Minibinder substitutions against terrelysin

A tyrosine on a strand of terrelysin offers a binder both an aromatic face and a hydroxyl group. Around it lie histidines, a valine and several charged side chains. The binder considered here is a 94-residue helical minibinder. All structures are modelled, so every effect on binding is a prediction rather than a measurement.

Target sequence: MDSATMDKYNSQWVQFHIRDHLDKGEISVRHTVIEGPPNSGDFHDPDSNRTMTEDDVDELRIPSYGVGEICARGRRGSEGRLDLFHGEDKICELHWDNRQGNWVNLVEVLDENNKYRVEHGGWSPEAGPLGHVYVDVMAHQSEQQKK

Starting binder: MLTEEEIAALVREAMRRLRAEGRVSGEEIFQEVFAAMRERIESDPSLSPEDRRLLIILAFDVAYFLSKHPDRLDEILEEGLRHYREARRERARR

In silico complex, binder last:
């Protein structure tokens, strides 16, 4: 497959940068899924461009104060979901939709756990690639704990 | 009180030390720059929890982009500080 053909396949892409603000443990990834029929997109390593399976993504571990990267693409974009965990605590589900033909891109954080605060940004709902999406995971602190 | 000038100085000093020591891998750059910024941010008792959070996000941004583009320090600092100012203004409107 030549370079021009690969560029066409990469026209709809997302790269998540998951930033771990937690001061202990690590963030792990579980239950990663590309939605839809076969060949609806795949994951890849951001440095080597090697194709990664859903199971490969589920091996990602993000240390305290570290950054993990999850990259997805497809000929017609991708839609997917994955869960973020801290130990045995589910932090949230992360869901994205960057399929060609949708006129609006989507990233959403679902199933949030009140022990954590999750913020995301750096992306546009307008058509085109989702591009770089930044996800910040922090401990949720009550007003009492702040004092 | 931590200023933007102090932030820029911390980052430049960390980069100067890394270069002098021959520690130029992306991982080394990220770890040194982020740690230097975080240590200073967390040692400042005058920062509100929200300002501390915004500054830690700045630290992630600066350290990450320097790890990928170590030759673009001035651009990375300027963009990072611009985003930080915008985030602070948005918070202050509340």
């Amino acid at each position: 497959m030549d370079s021009a053909t690969m560029d066409k396949y990469n026209s709809q892409w997302v790269q998540f940068h998951i930033r771990d603000h937690l001061d202990k443990g690590e963030i792990s990834v579980r239950h990663t899924v590309i939605e839809g029929p076969p060949n609806s997109g795949d994951f890849h390593d951001p440095d080597s461009n090697r194709t990664m399976t859903e199971d490969d993504v589920d091996e990602l571990r993000i240390p305290s104060y570290g950054v993990g990267e999850i990259c997805a693409r497809g000929r017609r974009g991708s839609e997917g979901r994955l869960d973020l965990f801290h130990g045995e605590d589910k932090i949230c589900e992360l869901h994205w939709d960057n399929r060609q033909g949708n006129w609006v891109n989507l990233v959403e954080v679902l199933d949030e756990n009140n022990k954590y605060r999750v913020e995301h940004g750096g992306w546009s709902p307008e058509a085109g690639p989702l591009g770089h999406v930044y996800v910040d995971v922090m401990a949720h602190q009550s007003e009492q704990q702040k004092k | 009180m931590l200023t933007e000038e102090e932030i820029a100085a911390l980052v430049r000093e960390a980069m100067r030390r890394l270069r002098a020591e021959g520690r130029v891998s992306g991982e080394e750059i990220f770890q040194e720059v982020f740690a230097a910024m975080r240590e200073r941010i967390e040692s400042d008792p005058s920062l509100s929890p929200e300002d501390r959070r915004l500054l830690i996000i700045l630290a992630f941004d600066v350290a990450y982009f320097l790890s990928k583009h170590p030759d673009r320090l001035d651009e990375i600092l300027e963009e990072g500080l611009r985003h930080y100012r915008e985030a602070r203004r948005e918070r202050a409107r509340r």

Binder helix 2 initially meets target Y65 and V67, while helix 3 runs across target R19, H21 and E69. Each round alters the parent sequence, meaning the best binder so far, and is compared with it.

Round 1. V24S+I57D changes a loop valine with no lasting target contact and a helix 3 isoleucine that rests against target H21 and D136. The modelled interaction gets much weaker, and no reliable pose emerges. A carboxylate beside D136 probably replaces packing with repulsion, although the two substitutions are not tested separately.

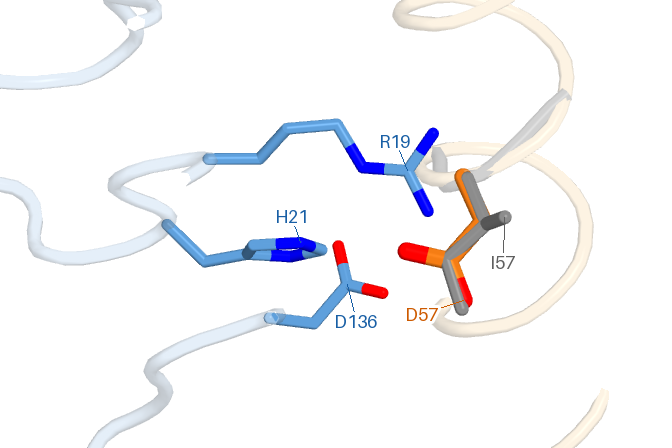
I57D overlaid on the parent pose, with the old side chain gray, the new one orange and target R19, H21 and D136 blue. Only one of the repeated predictions is pictured each time, with dashes for its possible hydrogen bonds; the text follows the consensus of the predictions, so the two can differ.

Round 2. P49E+F60D replaces two helix 3 residues: a proline without steady target contact and a phenylalanine lying against target R19, H21, Y65 and V67. Predicted affinity is far lower. The binder cannot be placed with confidence, plausibly because a short, charged aspartate cannot cover the surface the ring covers. P49E may also contribute.

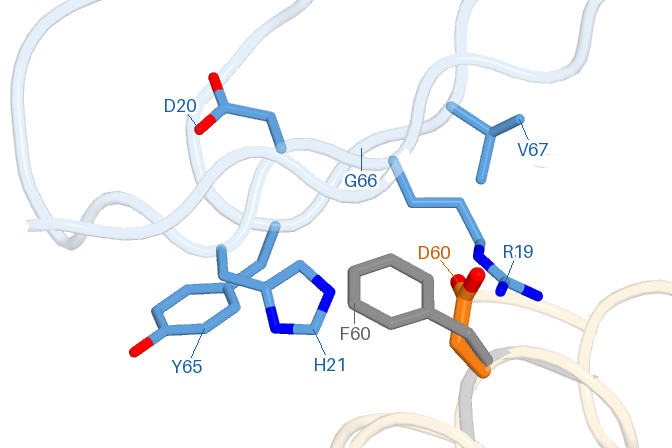
F60D overlaid on the parent pose, near target R19, H21, Y65 and V67.

Round 3. Y64N exchanges the helix 3 tyrosine that touches target H17 and E69 and hydrogen bonds to the latter. This is predicted to be strongly deleterious, leaving no dependable pose. Asparagine can form hydrogen bonds too, but probably lacks the reach and packing surface needed here.

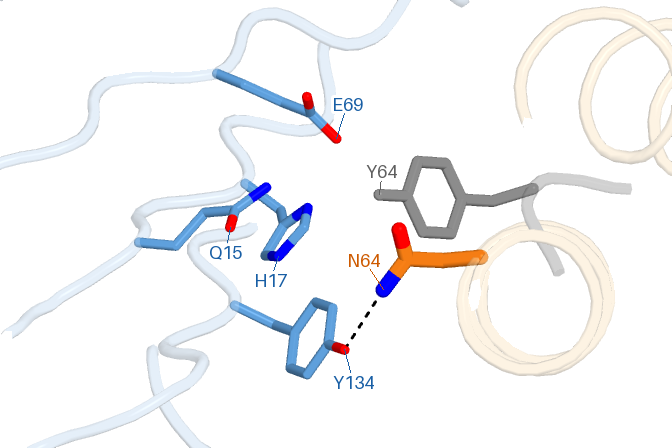
Y64N with target Q15, H17, E69 and Y134.

Round 4. F30Q puts glutamine in place of a helix 2 phenylalanine that leans on target V67. The modelled interaction gets stronger, and this variant becomes the parent sequence. Q30 hydrogen bonds to the backbone of target Y65, and the pose shifts. Binder R38 gains a hydrogen bond to Y65, while binder F60 adds contact with target D20 and G66. An amide seems to suit this stretch of backbone, and the repositioning may supply part of the gain.

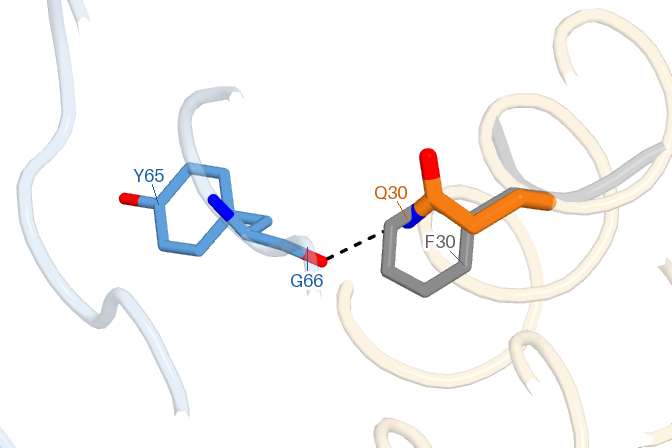
F30Q beside target Y65 and G66, with the old binder overlaid on the new pose.

Round 5. K68E reverses the charge of a helix 3 lysine that now forms salt bridges with target D47 and E69. By the model, the variant is much less likely to bind. No convincing pose remains, presumably because glutamate removes both bridges and repels the two acids.

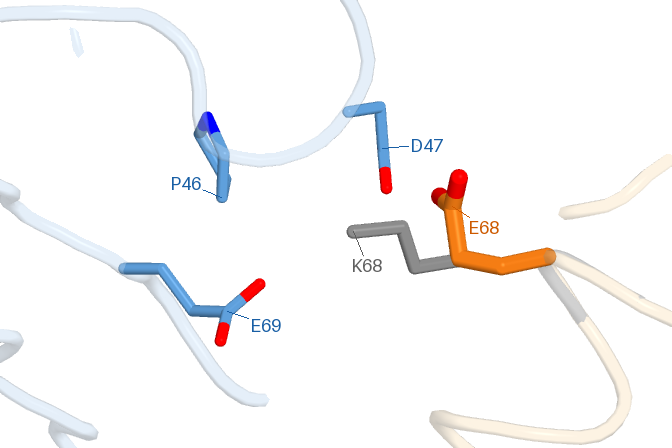
K68E overlaid on the parent pose, near target P46, D47 and E69.

Round 6. D61Y replaces the helix 3 aspartate that pairs with target R19. The substitution is predicted to be very harmful, and the binder's placement becomes uncertain. Tyrosine can stack against arginine, but here a bulky, neutral ring appears to be a poor replacement for the salt bridge.

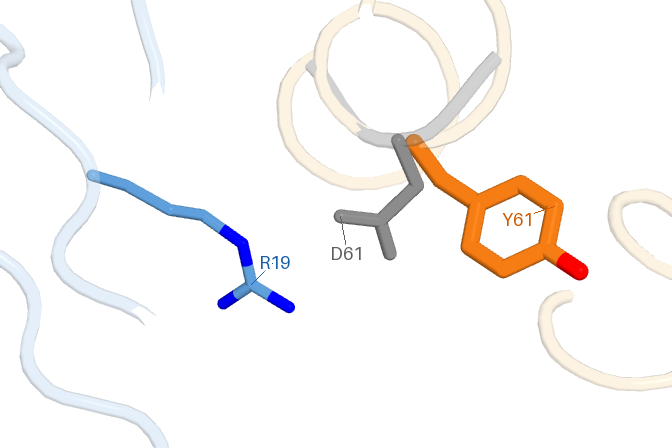
D61Y overlaid on the parent pose, next to target R19.

Round 7. R38M alters the helix 2 arginine that lies against target Y65 and hydrogen bonds to it. Predicted affinity is much lower, with no reliable pose. Methionine keeps a long side chain but lacks the guanidinium group, which suggests that the polar contact helps seat this parent sequence.

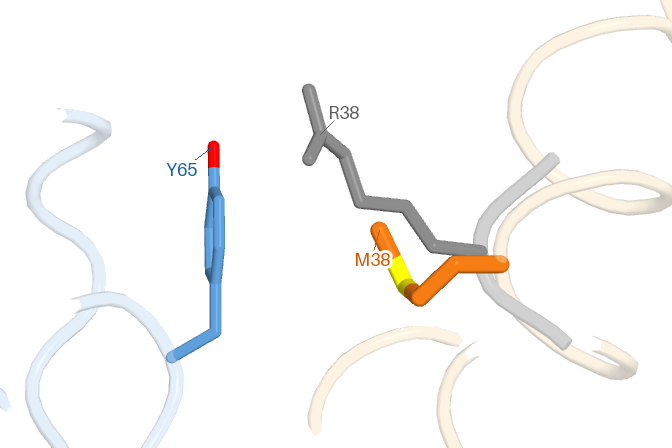
R38M with target Y65.

Round 8. F60M+L77V changes the ring spanning target R19, D20, H21, Y65, G66 and V67, along with a helix 4 leucine that makes no steady target contact. The modelled interaction gets much stronger, and both substitutions enter the parent sequence. M60 keeps the contacts with R19, D20, H21 and Y65, while V77 stays out of contact. Binder I57 gains packing against target H21, and binder H69 gains a hydrogen bond to target D47. Flexible methionine may let helix 3 settle better, but V77 could act within the binder, so neither gets sole credit.

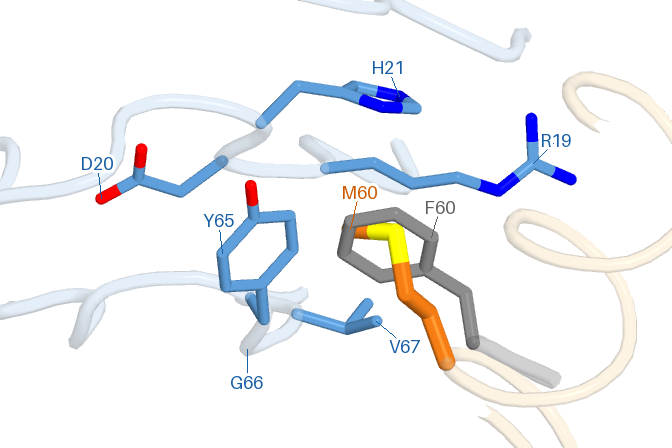
F60M among target R19, D20, H21, Y65, G66 and V67.

Round 9. Q30Y replaces the glutamine, which in the current parent sequence only grazes target Y65 and G66. The change is predicted to be strongly deleterious. Y30 nevertheless hydrogen bonds to the backbone of both residues, so the contacts do not explain the loss. Since phenylalanine also fares worse than glutamine, aromatic bulk may fit poorly here.

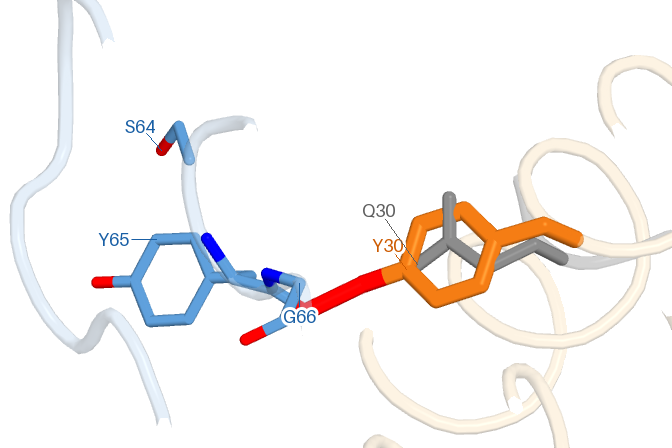
Q30Y with target S64, Y65 and G66.

Round 10. Y64W enlarges the tyrosine that now sits against target V67 and E69, hydrogen bonding to E69. The model makes binding far less likely. W64 retains V67 but loses both interactions with E69. Together with Y64N, this suggests that the site needs a ring that presents a hydroxyl to the carboxylate.

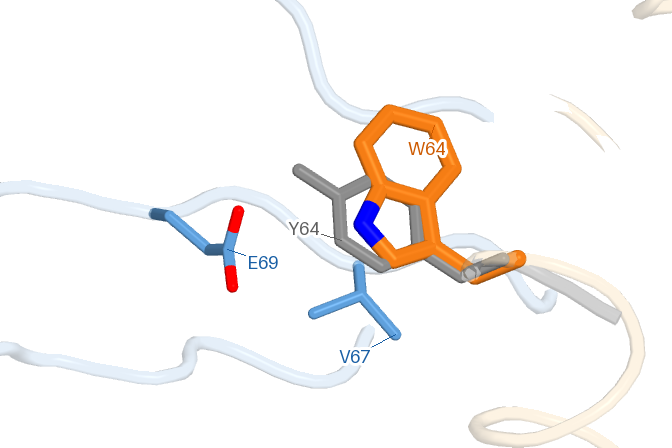
Y64W with target V67 and E69.

Round 11. M60Q+Y64V changes the methionine covering target R19, D20, H21 and Y65, and the tyrosine engaging target V67 and E69. The modelled interaction gets far weaker, and no trustworthy pose is found. Glutamine may be too polar for its patch, and valine is short and lacks a hydroxyl; either or both could be responsible.

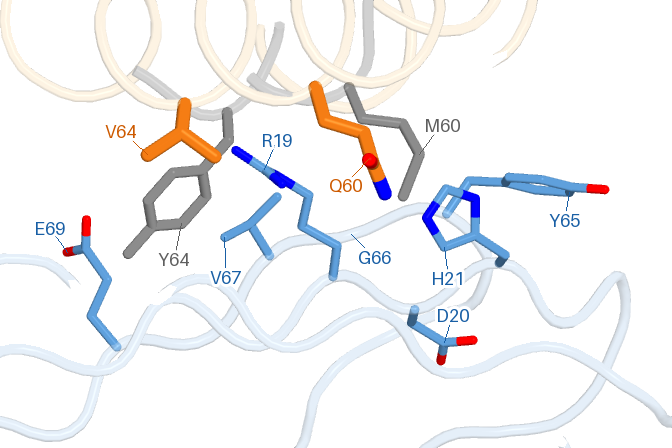
M60Q+Y64V with target R19, D20, H21, Y65, V67 and E69.

Round 12. M60I+K68N replaces the same methionine and the lysine bridging target D47 and E69. Predicted affinity is sharply lower. I60 touches target R19, H21 and Y65 but not D20, N68 finds no lasting partner, and binder H69 loses its hydrogen bond to D47. Loss of the positive charge is a likely cause, consistent with K68E, though this pair does not isolate it.

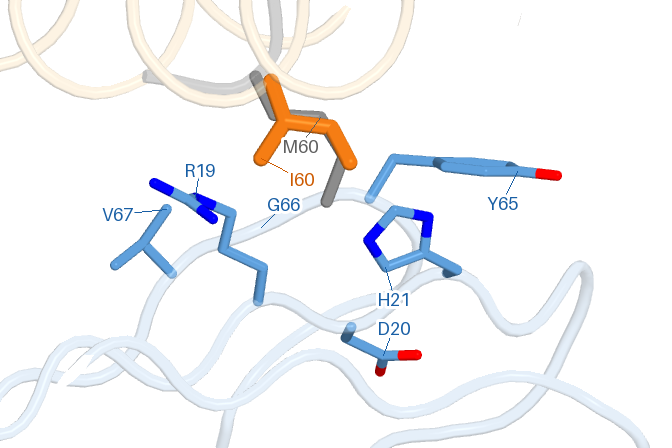
M60I with target R19, D20, H21 and Y65.

Round 13. F34W enlarges a helix 2 ring resting on target Y65. It is predicted to be neutral, and the parent sequence stays. W34 still meets Y65, although binder I57 loses contact with target H21. The extra aromatic surface apparently brings no net benefit.

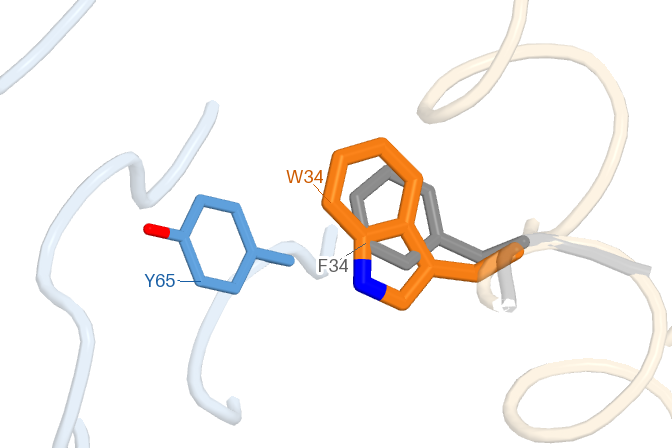
F34W with target Y65.

Round 14. R38M+Y64W changes an arginine that now only brushes target Y65 and the tyrosine contacting target V67 and E69. The pair is predicted to be very harmful. M38 has no steady target contact, and W64 touches only V67. Y64W alone causes a large loss in this parent sequence, so the result says little about R38.

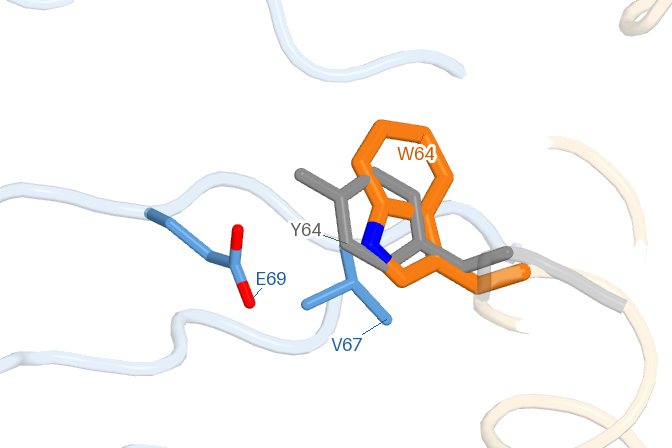
Y64W from the paired substitution, with target V67 and E69.

Round 15. F34I+M60I replaces the ring on target Y65 and the methionine on target R19, D20, H21 and Y65. Predicted affinity is about the same, and neither substitution is kept. I34 holds Y65, and I60 loses only D20. Binder I56 and D61 gain packing against target Y65 and R19 respectively, while the bond from binder H69 to target D47 disappears. Both positions seem to accept another hydrophobic shape, which points toward K68N as the main liability in round 12.

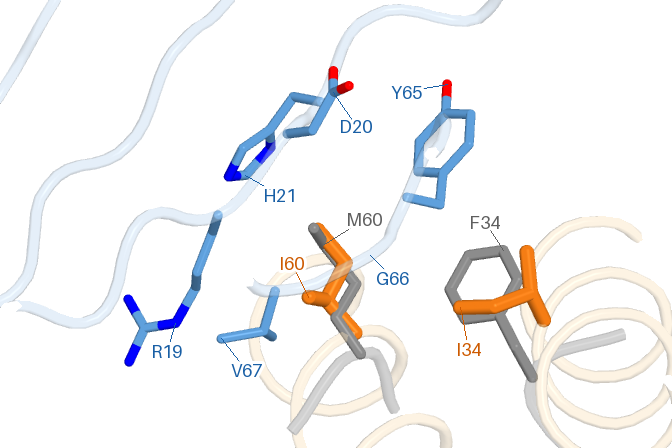
F34I+M60I with target R19, D20, H21 and Y65.

Round 16. H69F swaps out the loop histidine that hydrogen bonds to target D47. The modelled interaction is essentially unchanged, so the parent sequence stands. F69 lies against D47 instead, suggesting that the hydrogen bond is either minor or offset by packing.

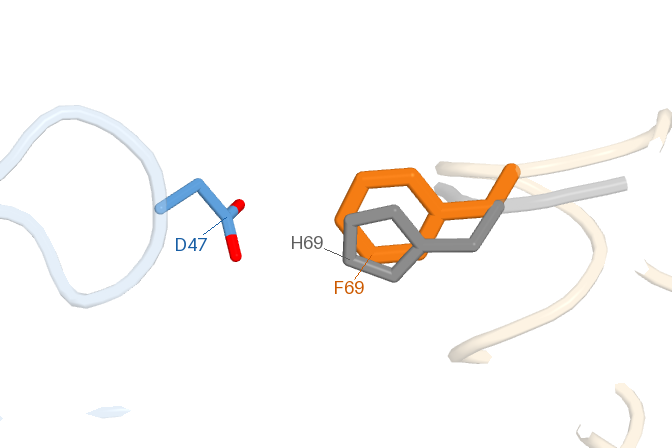
H69F with target D47.

Round 17. H83E changes a helix 4 histidine in glancing contact with target Y134. This is predicted to be harmless but brings no gain, and it is not carried forward. E83 likewise only skims Y134, probably too lightly for its charge to matter.

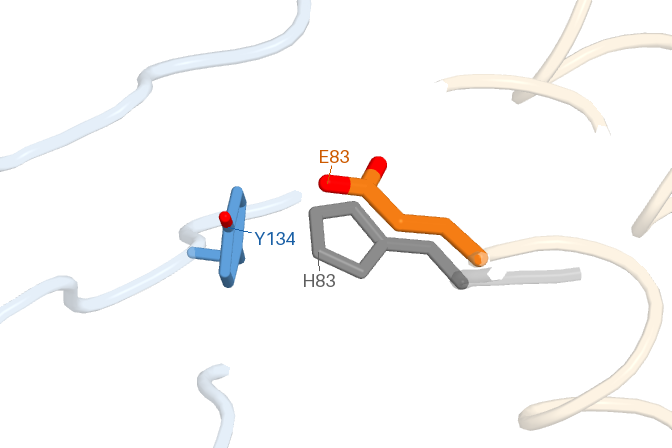
H83E with target Y134.

Round 18. H69N puts a smaller amide in place of the histidine bonded to target D47. By the model, binding is about as likely as before, and the parent sequence is retained. N69 makes no steady target contact, so the hydrogen bond appears dispensable even without replacement packing.

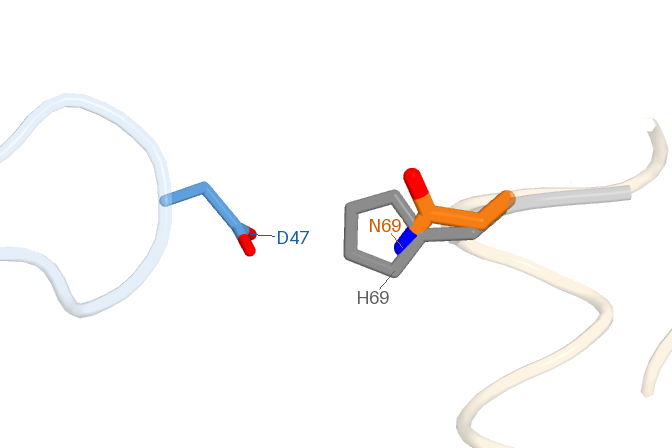
H69N with target D47.

The best design overall is F30Q+F60M+L77V. Its predicted affinity is far higher than that of the starting binder, and its interface is modelled with confidence.

Final binder: MLTEEEIAALVREAMRRLRAEGRVSGEEIQQEVFAAMRERIESDPSLSPEDRRLLIILAMDVAYFLSKHPDRLDEIVEEGLRHYREARRERARR

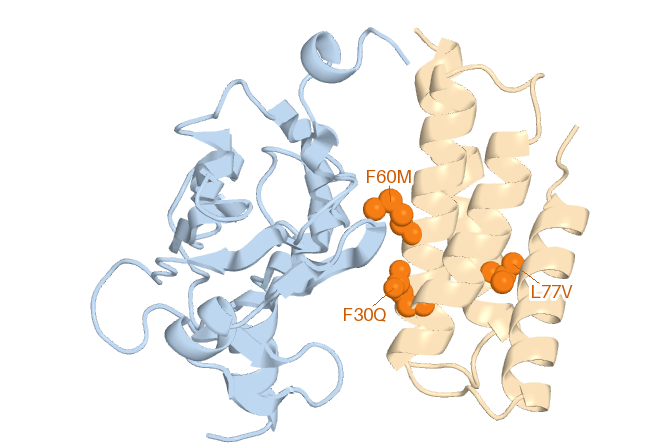
The final complex, with the target pale blue, the binder pale orange and the side chains of F30Q+F60M+L77V as orange spheres.

The predictions favor a binder whose helix 3 matches the target's charges: an acid at 61 for target R19, a positive side chain at 68 for target D47 and E69, and tyrosine at 64 to cover target V67 and hydrogen bond to E69. Binder R53 also pairs with target E119 while lying near the like charge of target R117, but this position is untested. Hydrophobic side chains at binder positions 57 and 60 cover the patch around target R19 and H21, with methionine at 60, alongside V77, preferred to the starting pair.

On helix 2, the predictions favor glutamine over an aromatic ring at 30 and a hydrophobic residue at 34 against target Y65, with arginine the safer choice at 38. Binder positions 69 and 83 tolerate the substitutions tried. The changes to avoid are acids at 57 or 60 (each tested only in a pair), loss of the matching charge at 61 or 68, and replacement of the tyrosine at 64.